Interviewer: What surface does this 76-residue minibinder cover on its target, a nucleotidyltransferase domain protein from Eubacteriales?

The target sequence: MKMHSQEQIQTITKEIVDEVIQLLQENVYKIVLYGSYARGDFTKESDIDVLILLNCDKEQVMKYRKQISRLSSRIGLKNDVEVSLLLRDRETFEKQGDTLPFYKNVKKEGVALYE

The starting binder: EDRRRRRRRRRFRRRRRRRRLRKIFRFLYEFVRFLRRQFRKFPSSGDDDIASIILRSFITFVADILAELADVADDA

Computed backbone of the complex, before any changes:
Amino acid sequence: MKMHSQEQIQTITKEIVDEVIQLLQENVYKIVLYGSYARGDFTKESDIDVLILLNCDKEQVMKYRKQISRLSSRIGLKNDVEVSLLLRDRETFEKQGDTLPFYKNVKKEGVALYE
Amino acid sequence: EDRRRRRRRRRFRRRRRRRRLRKIFRFLYEFVRFLRRQFRKFPSSGDDDIASIILRSFITFVADILAELADVADDA
């Protein structure tokens, strides 16, 4: 894996946002970068971690899992970087966001890519 | 040319699979740590609010694990 510049990361995250919006359209509530790329302490071994918050319910979120997985693989292969896209319904994130360490960290360090 | 592209694709997919599995293991480890902290604080809790929080947390975490495992199995 090569080490990407800040400009390259911005281009890749824009591509992620554009492709996600194209796929899910009005269902997208928010897209958040988290993890080492949001903190700025990433390495060439780091994933680009993105949380996608949807306006639909949990069952509908599960139906999009395969499409999102294929999208992340395609963008990752194209750009020679690991892309991790996590889908959550808005309600789960809001209700559990103050309880689970993962959601707390996303709220603390996350950078909005789309809202 | 075609052979090089197929090798690059296979290497990327193997690397992605390993990283996904490592990520699932990390989620599980963090969840076990979370449960240990909750039980230490509330070892004999009959509080419905605390039980509800723990159950919701577990269901959400299991859903994350299942989603990550489905991604690995479907990475053909």

Designer: The binder's first helix runs from target Leu77, past an acidic patch containing Asp47, Asp49 and Glu82, to nonpolar Leu100 and Pro101. Its second helix faces the target's basic Arg65, Lys66 and Arg88. All structures and outcomes here come from comparing computed predictions, and none is measured.

Interviewer: Would F12E loosen the predicted grip?

Designer: Yes, greatly. Binder Phe12, in the first helix, rests against target Met1, Ser73, Gly76 and Leu77. With glutamate, the binder has no reliable placement, probably because a charge suits this largely nonpolar patch poorly. Phe12 stays.

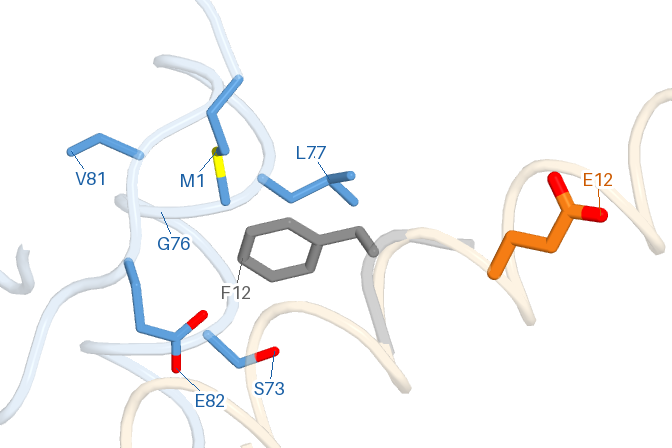
F12E is overlaid on the earlier pose near target Met1, Gly76 and Leu77, with the old side chain gray, the new orange and target residues blue. These views use one predicted model apiece and draw its polar contacts as dashes; the discussion ignores those that don't recur across predictions.

Interviewer: Would R16M be a step backward?

Designer: Yes, predicted binding worsens sharply. Binder Arg16, in the first helix, forms a salt bridge with target Glu82 and hydrogen bonds to Ser72 and the backbones of Ser69 and Val83. Methionine cannot reproduce that network, which may be why the pose becomes uncertain.

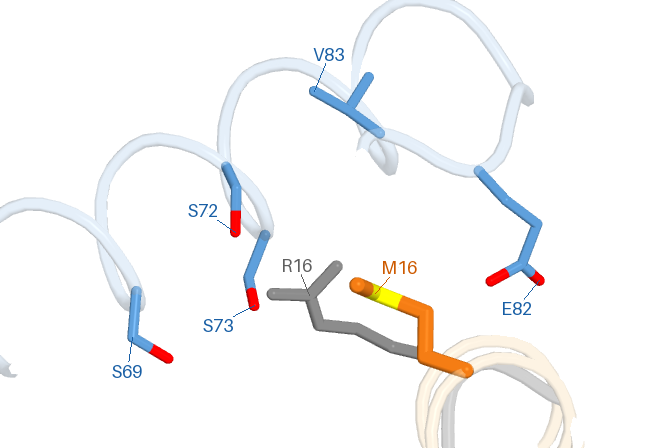
R16M is shown with target Ser69, Ser72, Glu82 and Val83.

Interviewer: Is the design with R15Y/R16K a worse binder than the running best?

Designer: Yes, it is predicted to bind far worse, with no dependable pose. Binder Arg15 had touched target Met1 and paired with Asp80. Tyrosine removes that charge, while lysine at 16 stays positive but offers fewer hydrogen bonds. Either change could be responsible.

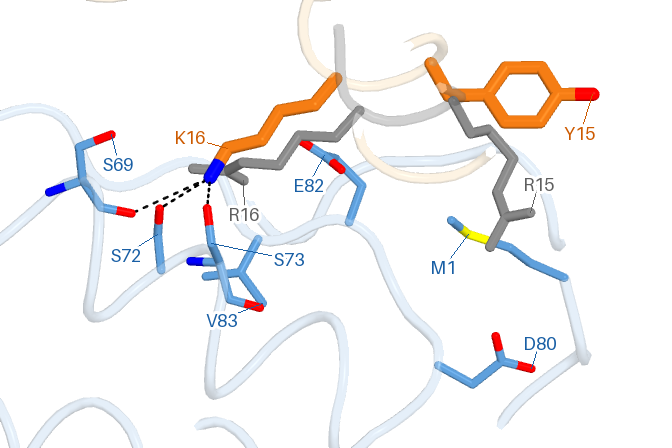
R15Y/R16K appears beside target Met1, Ser72, Asp80 and Glu82.

Interviewer: Does R8Y/F34W make a better or a worse binder?

Designer: A far better one, as modelled. In the first helix, Tyr8 keeps arginine's hydrogen bond to the target's Leu77 backbone, and adds packing against Leu77 and a bond to Asp80. Binder Phe34 lay against target Leu100 and Pro101; Trp34 covers Thr99 and Pro101 and bonds to the Thr99 backbone. Both new rings combine packing with hydrogen bonding, though I cannot divide the credit.

Binder Phe27, Phe31 and Ser57 also gain contacts with target Phe102, Leu100 and Gln96 respectively, while binder Arg15 loses its salt bridge. Both changes carry forward.

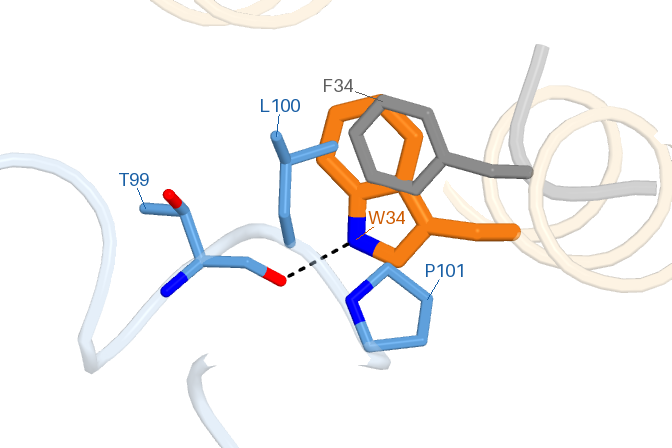
F34W is shown with target Thr99, Leu100 and Pro101.

Interviewer: Is binding preserved, improved or reduced following E30D?

Designer: Improved, in the prediction. Binder Glu30, in the first helix, only grazes target Pro101, whereas the shorter aspartate settles against it, perhaps a closer fit for the same charge. Binder Asp74 also gains a salt bridge to target Arg65. This becomes the running best.

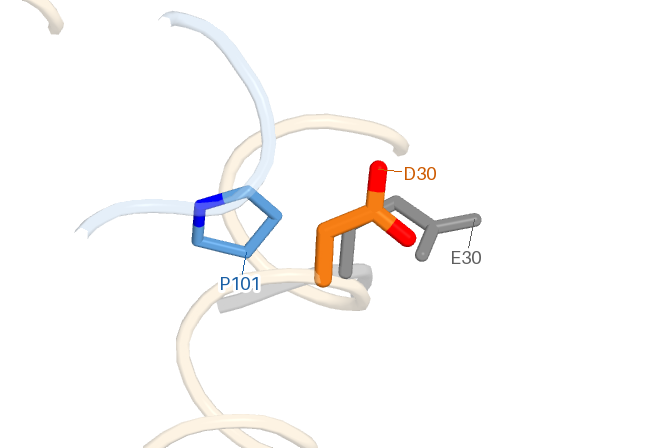
E30D appears beside target Pro101.

Interviewer: Would the F27H/F31M design lose grip?

Designer: Yes, its predicted grip loosens. These first-helix phenylalanines lie against target Phe102 and Leu100, and neither replacement holds a lasting contact. Binder Trp34 also loses its hydrogen bond. The patch seems to prefer nonpolar rings, and both phenylalanines stay.

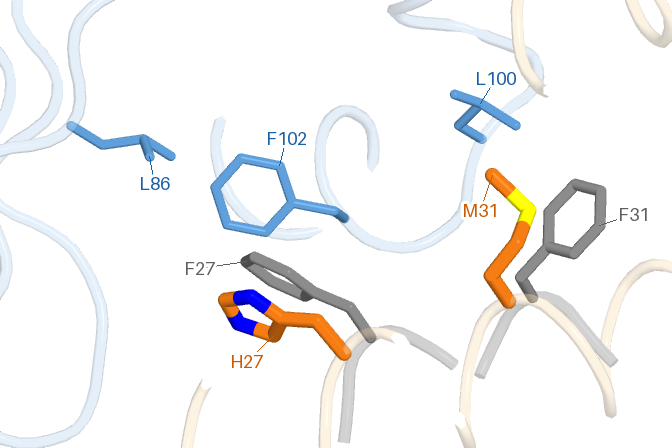
F27H/F31M is shown with target Leu86, Leu100 and Phe102.

Interviewer: Would K23A/R56Q set the binder back?

Designer: Yes, modelled binding is much worse. Binder Lys23, in the first helix, pairs with target Asp47 and Asp49 and bonds to Ser84; alanine reaches none of them. Position 56, in the second helix, only brushes the target either way. Losing lysine is the likelier cause, though it is not isolated.

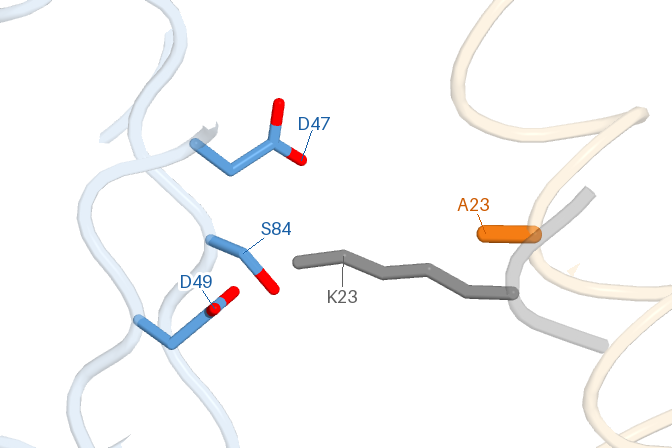
K23A appears with target Asp47, Asp49 and Ser84.

Interviewer: Is the binder worse after R16E/E68D than the running best?

Designer: Yes, it is expected to bind worse. Binder Glu16 bonds to target Ser73, but gives up arginine's network and puts a negative charge near target Glu82. On the second helix, Asp68 keeps glutamate's salt bridge to target Arg88 and adds one to Arg65, apparently too little to compensate. Neither change is kept.

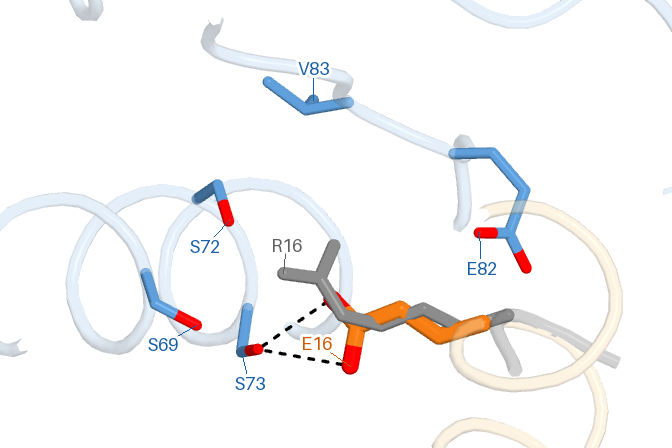
R16E is shown with target Ser72, Ser73 and Glu82.

Interviewer: Does S57A give a better or a worse binder?

Designer: Neither; predicted binding stays comparable. In the second helix, alanine loses serine's hydrogen bond to target Gln96 but still touches Leu100, suggesting that the bond contributes little. The running best keeps Ser57.

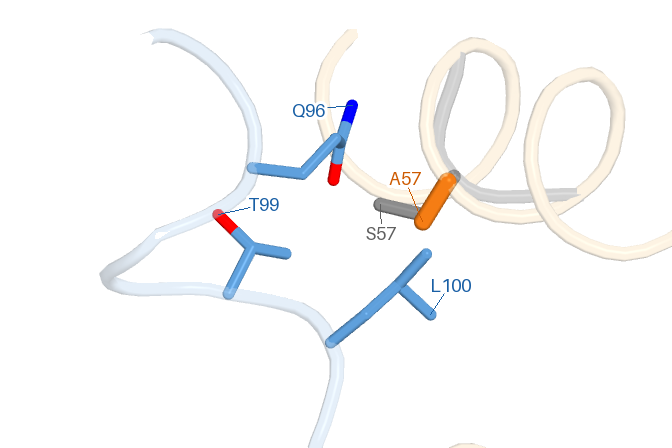
S57A appears beside target Gln96, Thr99 and Leu100.

Interviewer: Does E68Q/D71V preserve, improve or reduce binding?

Designer: It reduces predicted binding. Binder Glu68 and Asp71 form salt bridges with target Arg88 and Arg65 respectively. Both bridges go: Gln68 merely skims target Leu86, although Val71 still leans on Arg65. Removing both acids opposite this basic surface plausibly explains the decline.

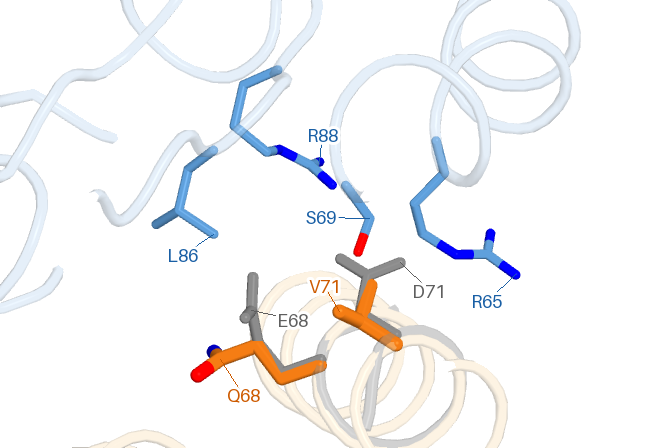
E68Q/D71V is shown with target Arg65, Leu86 and Arg88.

Interviewer: Would R16M, now made in the running best, cost it grip?

Designer: Yes, the modelled grip loosens greatly. Binder Met16 still touches target Ser73, but arginine's hydrogen bonds and its bridge to Glu82 vanish. Binder Arg15 regains its bridge to target Asp80 without rescuing the design. Packing alone seems insufficient at 16.

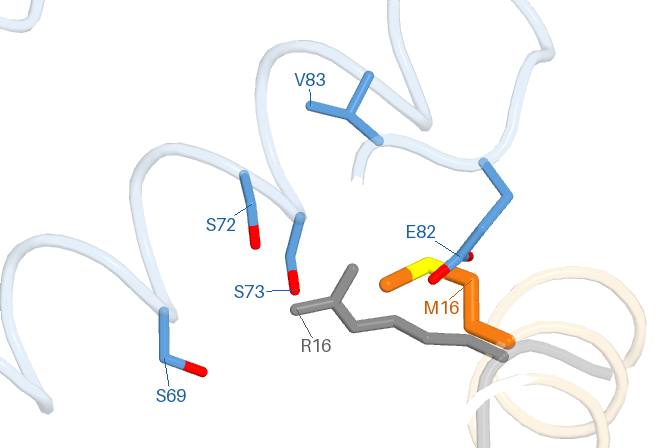
R16M appears with target Ser72, Ser73 and Glu82.

Interviewer: Would R16E alone be a step backward?

Designer: Yes, a large one in predicted binding, and the pose is unreliable. An acid replacing the binder's partner for target Glu82 probably brings repulsion. The same change costs less alongside E68D, which suggests that binder Asp68 cushions the loss.

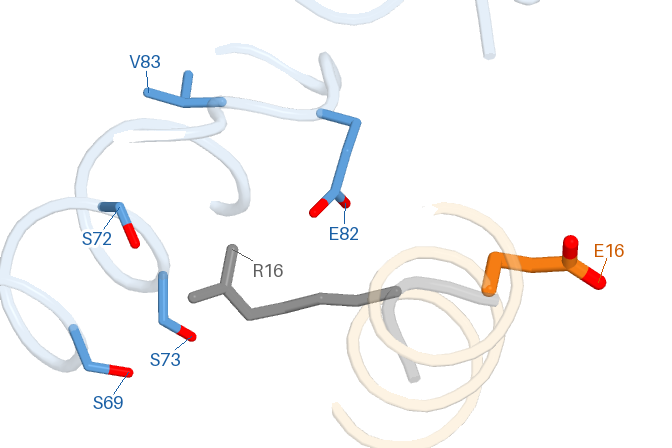
R16E is overlaid on the earlier pose near target Ser72, Glu82 and Val83.

Interviewer: Does Y8H/F12M bind worse than the running best?

Designer: Yes, far worse by prediction. Binder His8 hardly reaches target Leu77 and lacks tyrosine's bonds to Leu77 and Asp80. Binder Met12 loses phenylalanine's hold on target Met1, Gly76 and Leu77. This end seems to favor the larger aromatic side chains, though the two effects are entangled.

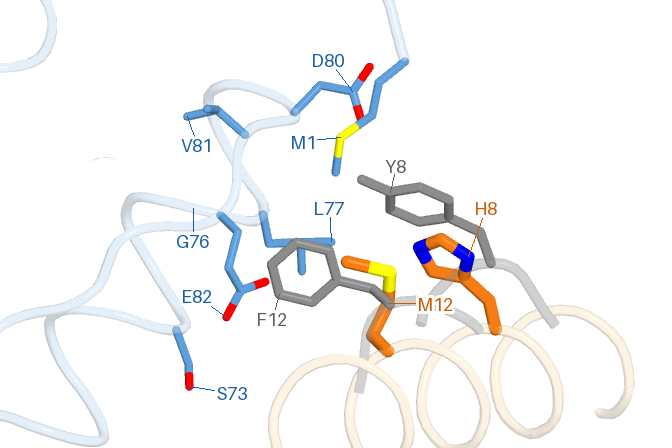
Y8H/F12M is shown with target Met1, Gly76, Leu77 and Asp80.

Interviewer: Would you judge the binder better or worse with A70L/D71N?

Designer: Better, as computed. Near the end of the second helix, Ala70 scarcely meets target Arg65, while leucine packs against it. Binder Asn71 trades aspartate's salt bridge for a hydrogen bond to that same arginine. Added packing may outweigh the lost charge, but neither change is assessed alone. Both join the running best.

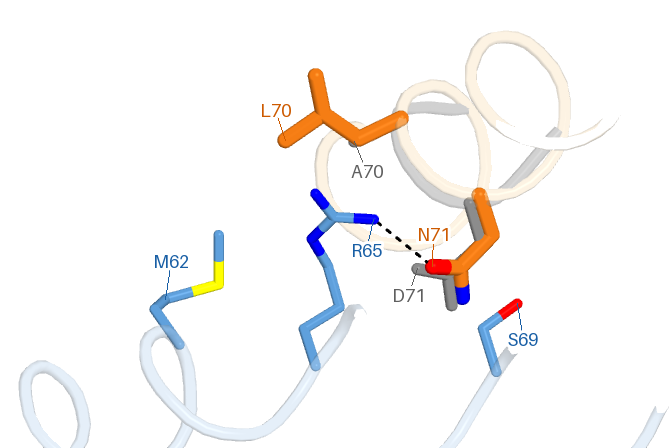
A70L/D71N appears beside target Met62, Arg65 and Ser69.

Interviewer: Following F27N/L70H, is binding preserved, improved or reduced?

Designer: Greatly reduced, in the prediction. Binder Phe27 rests on target Phe102, and binder Leu70 on target Arg65. Neither polar replacement keeps a stable contact, and new contacts elsewhere do not make up for it. Lost nonpolar packing at one or both positions is the likely reason.

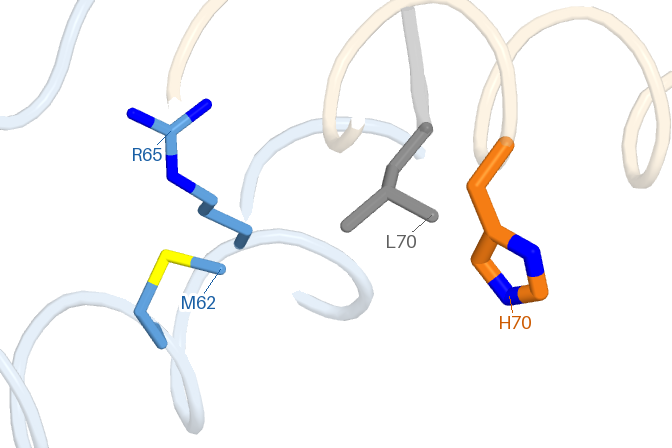
L70H is shown with target Met62 and Arg65.

Interviewer: If R13F/V32K were made, would it lose grip?

Designer: Yes, its expected grip is much looser. Neither original first-helix residue consistently touches the target. Binder Phe13 now meets target Ser73, while binder Lys32 has no lasting target partner. Elsewhere, binder Phe61 gains packing, but Trp34 loses touch with target Leu100, and binder Ser57 and Thr60 lose contacts with target Gln96. These mixed shifts do not clearly explain so large a drop.

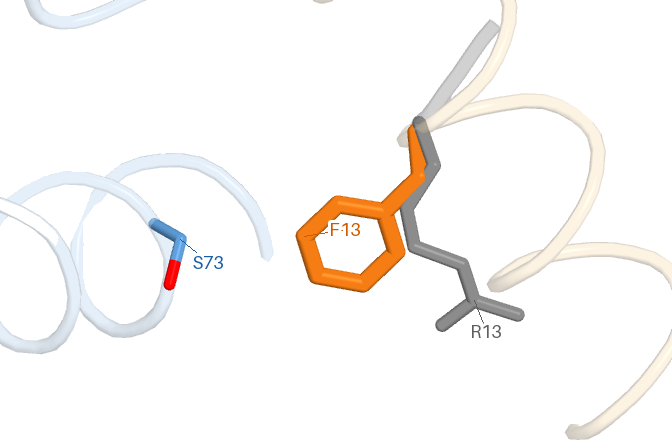
R13F appears beside target Ser73.

Interviewer: Would R19Y/R20A move the binder backward?

Designer: Yes, predicted binding falls steeply, leaving no trustworthy placement. In the first helix, Arg19 forms salt bridges with target Glu45 and Asp47, and binder Arg20 bonds to target Ser69. Losing positive charge near the acidic patch probably hurts, but each change's share is unknown.

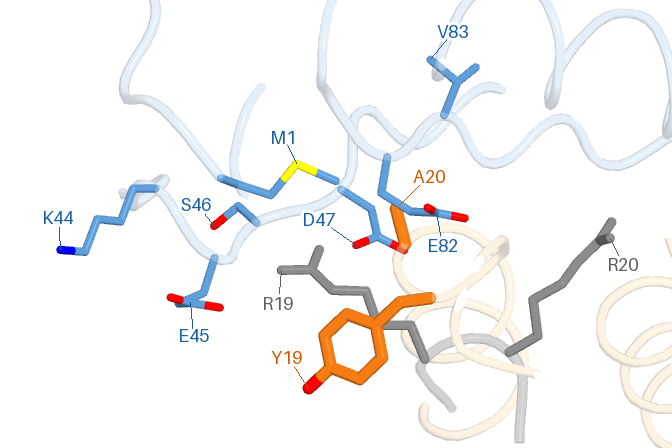
R19Y/R20A is overlaid on the earlier pose near target Glu45, Asp47 and Glu82.

Interviewer: Is R16G/K23A a worse binder than the running best?

Designer: Yes, far worse as modelled, with an uncertain pose. It removes the binder side chains that pair with target Glu82, Asp47 and Asp49, and glycine may also destabilize the helix.

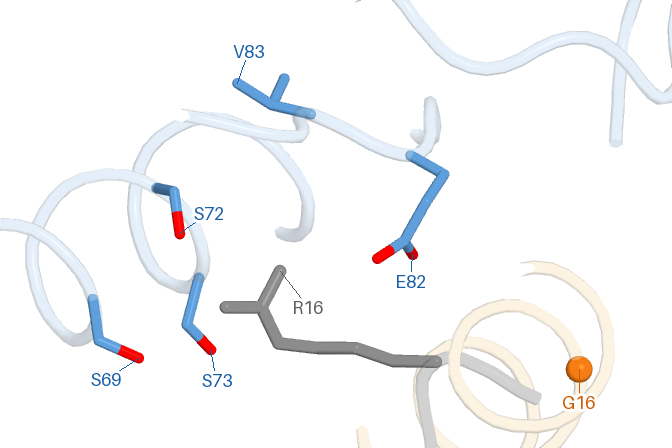
R16G is overlaid on the earlier pose near target Ser69, Ser72 and Glu82.

Interviewer: Does R20M/N71D turn it into a better or a worse binder?

Designer: A much worse one by prediction, with no convincing pose. Binder Arg20 and Asn71 had bonded to target Ser69 and Arg65 respectively. Earlier designs accommodate aspartate at 71, so I suspect the loss of Arg20, though the pair cannot prove it. Neither change is kept.

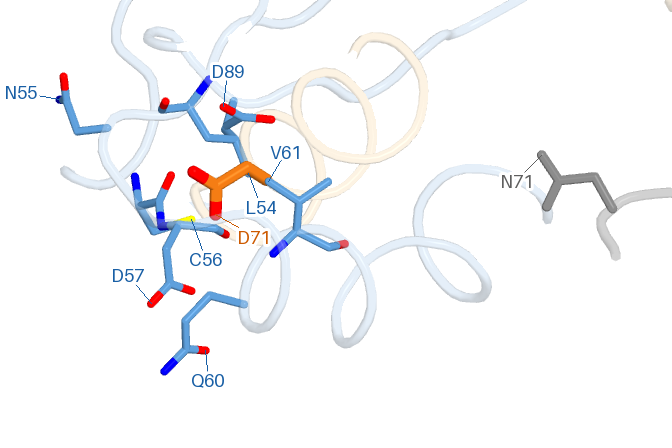
N71D is overlaid on the earlier pose, with target Leu54, Asp57, Gln60 and Asp89 drawn.

Interviewer: Which design is best overall?

Designer: The one carrying R8Y/E30D/F34W/A70L/D71N. It is predicted to bind far better than the start, and its interface is modelled with confidence.

Its sequence: EDRRRRRYRRRFRRRRRRRRLRKIFRFLYDFVRWLRRQFRKFPSSGDDDIASIILRSFITFVADILAELLNVADDA

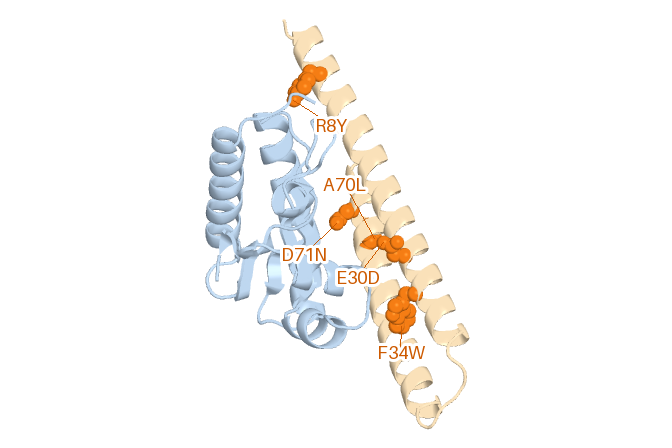
The whole final complex shows the target in pale blue and the binder in pale orange, with side chains that differ from the start as orange spheres.

Interviewer: What does this target want from a binder?

Designer: The predictions favor a first helix with a positive, hydrogen-bonding middle. Binder Arg16, facing target Glu82, has the clearest support, while paired changes point to binder Arg19, Arg20 and Lys23. They favor aromatic side chains on either side: binder Tyr8 and Phe12 around target Leu77, and binder Phe27, Phe31 and Trp34 along target Thr99 to Phe102, with a short aspartate at binder position 30.

On the second helix, the favored design sets acidic Asp64 and Glu68 against target Arg88, and surrounds target Arg65 with nonpolar Leu70, polar Asn71 and acidic Asp74. The hydroxyl of binder Ser57 looks dispensable.

The predictions argue against an acid at binder position 12, replacing Arg16, stripping the neighboring positive charges, or trading the contacting rings for smaller or flexible side chains. Even positions with no steady role at the interface deserve care, given the predicted cost of R13F/V32K.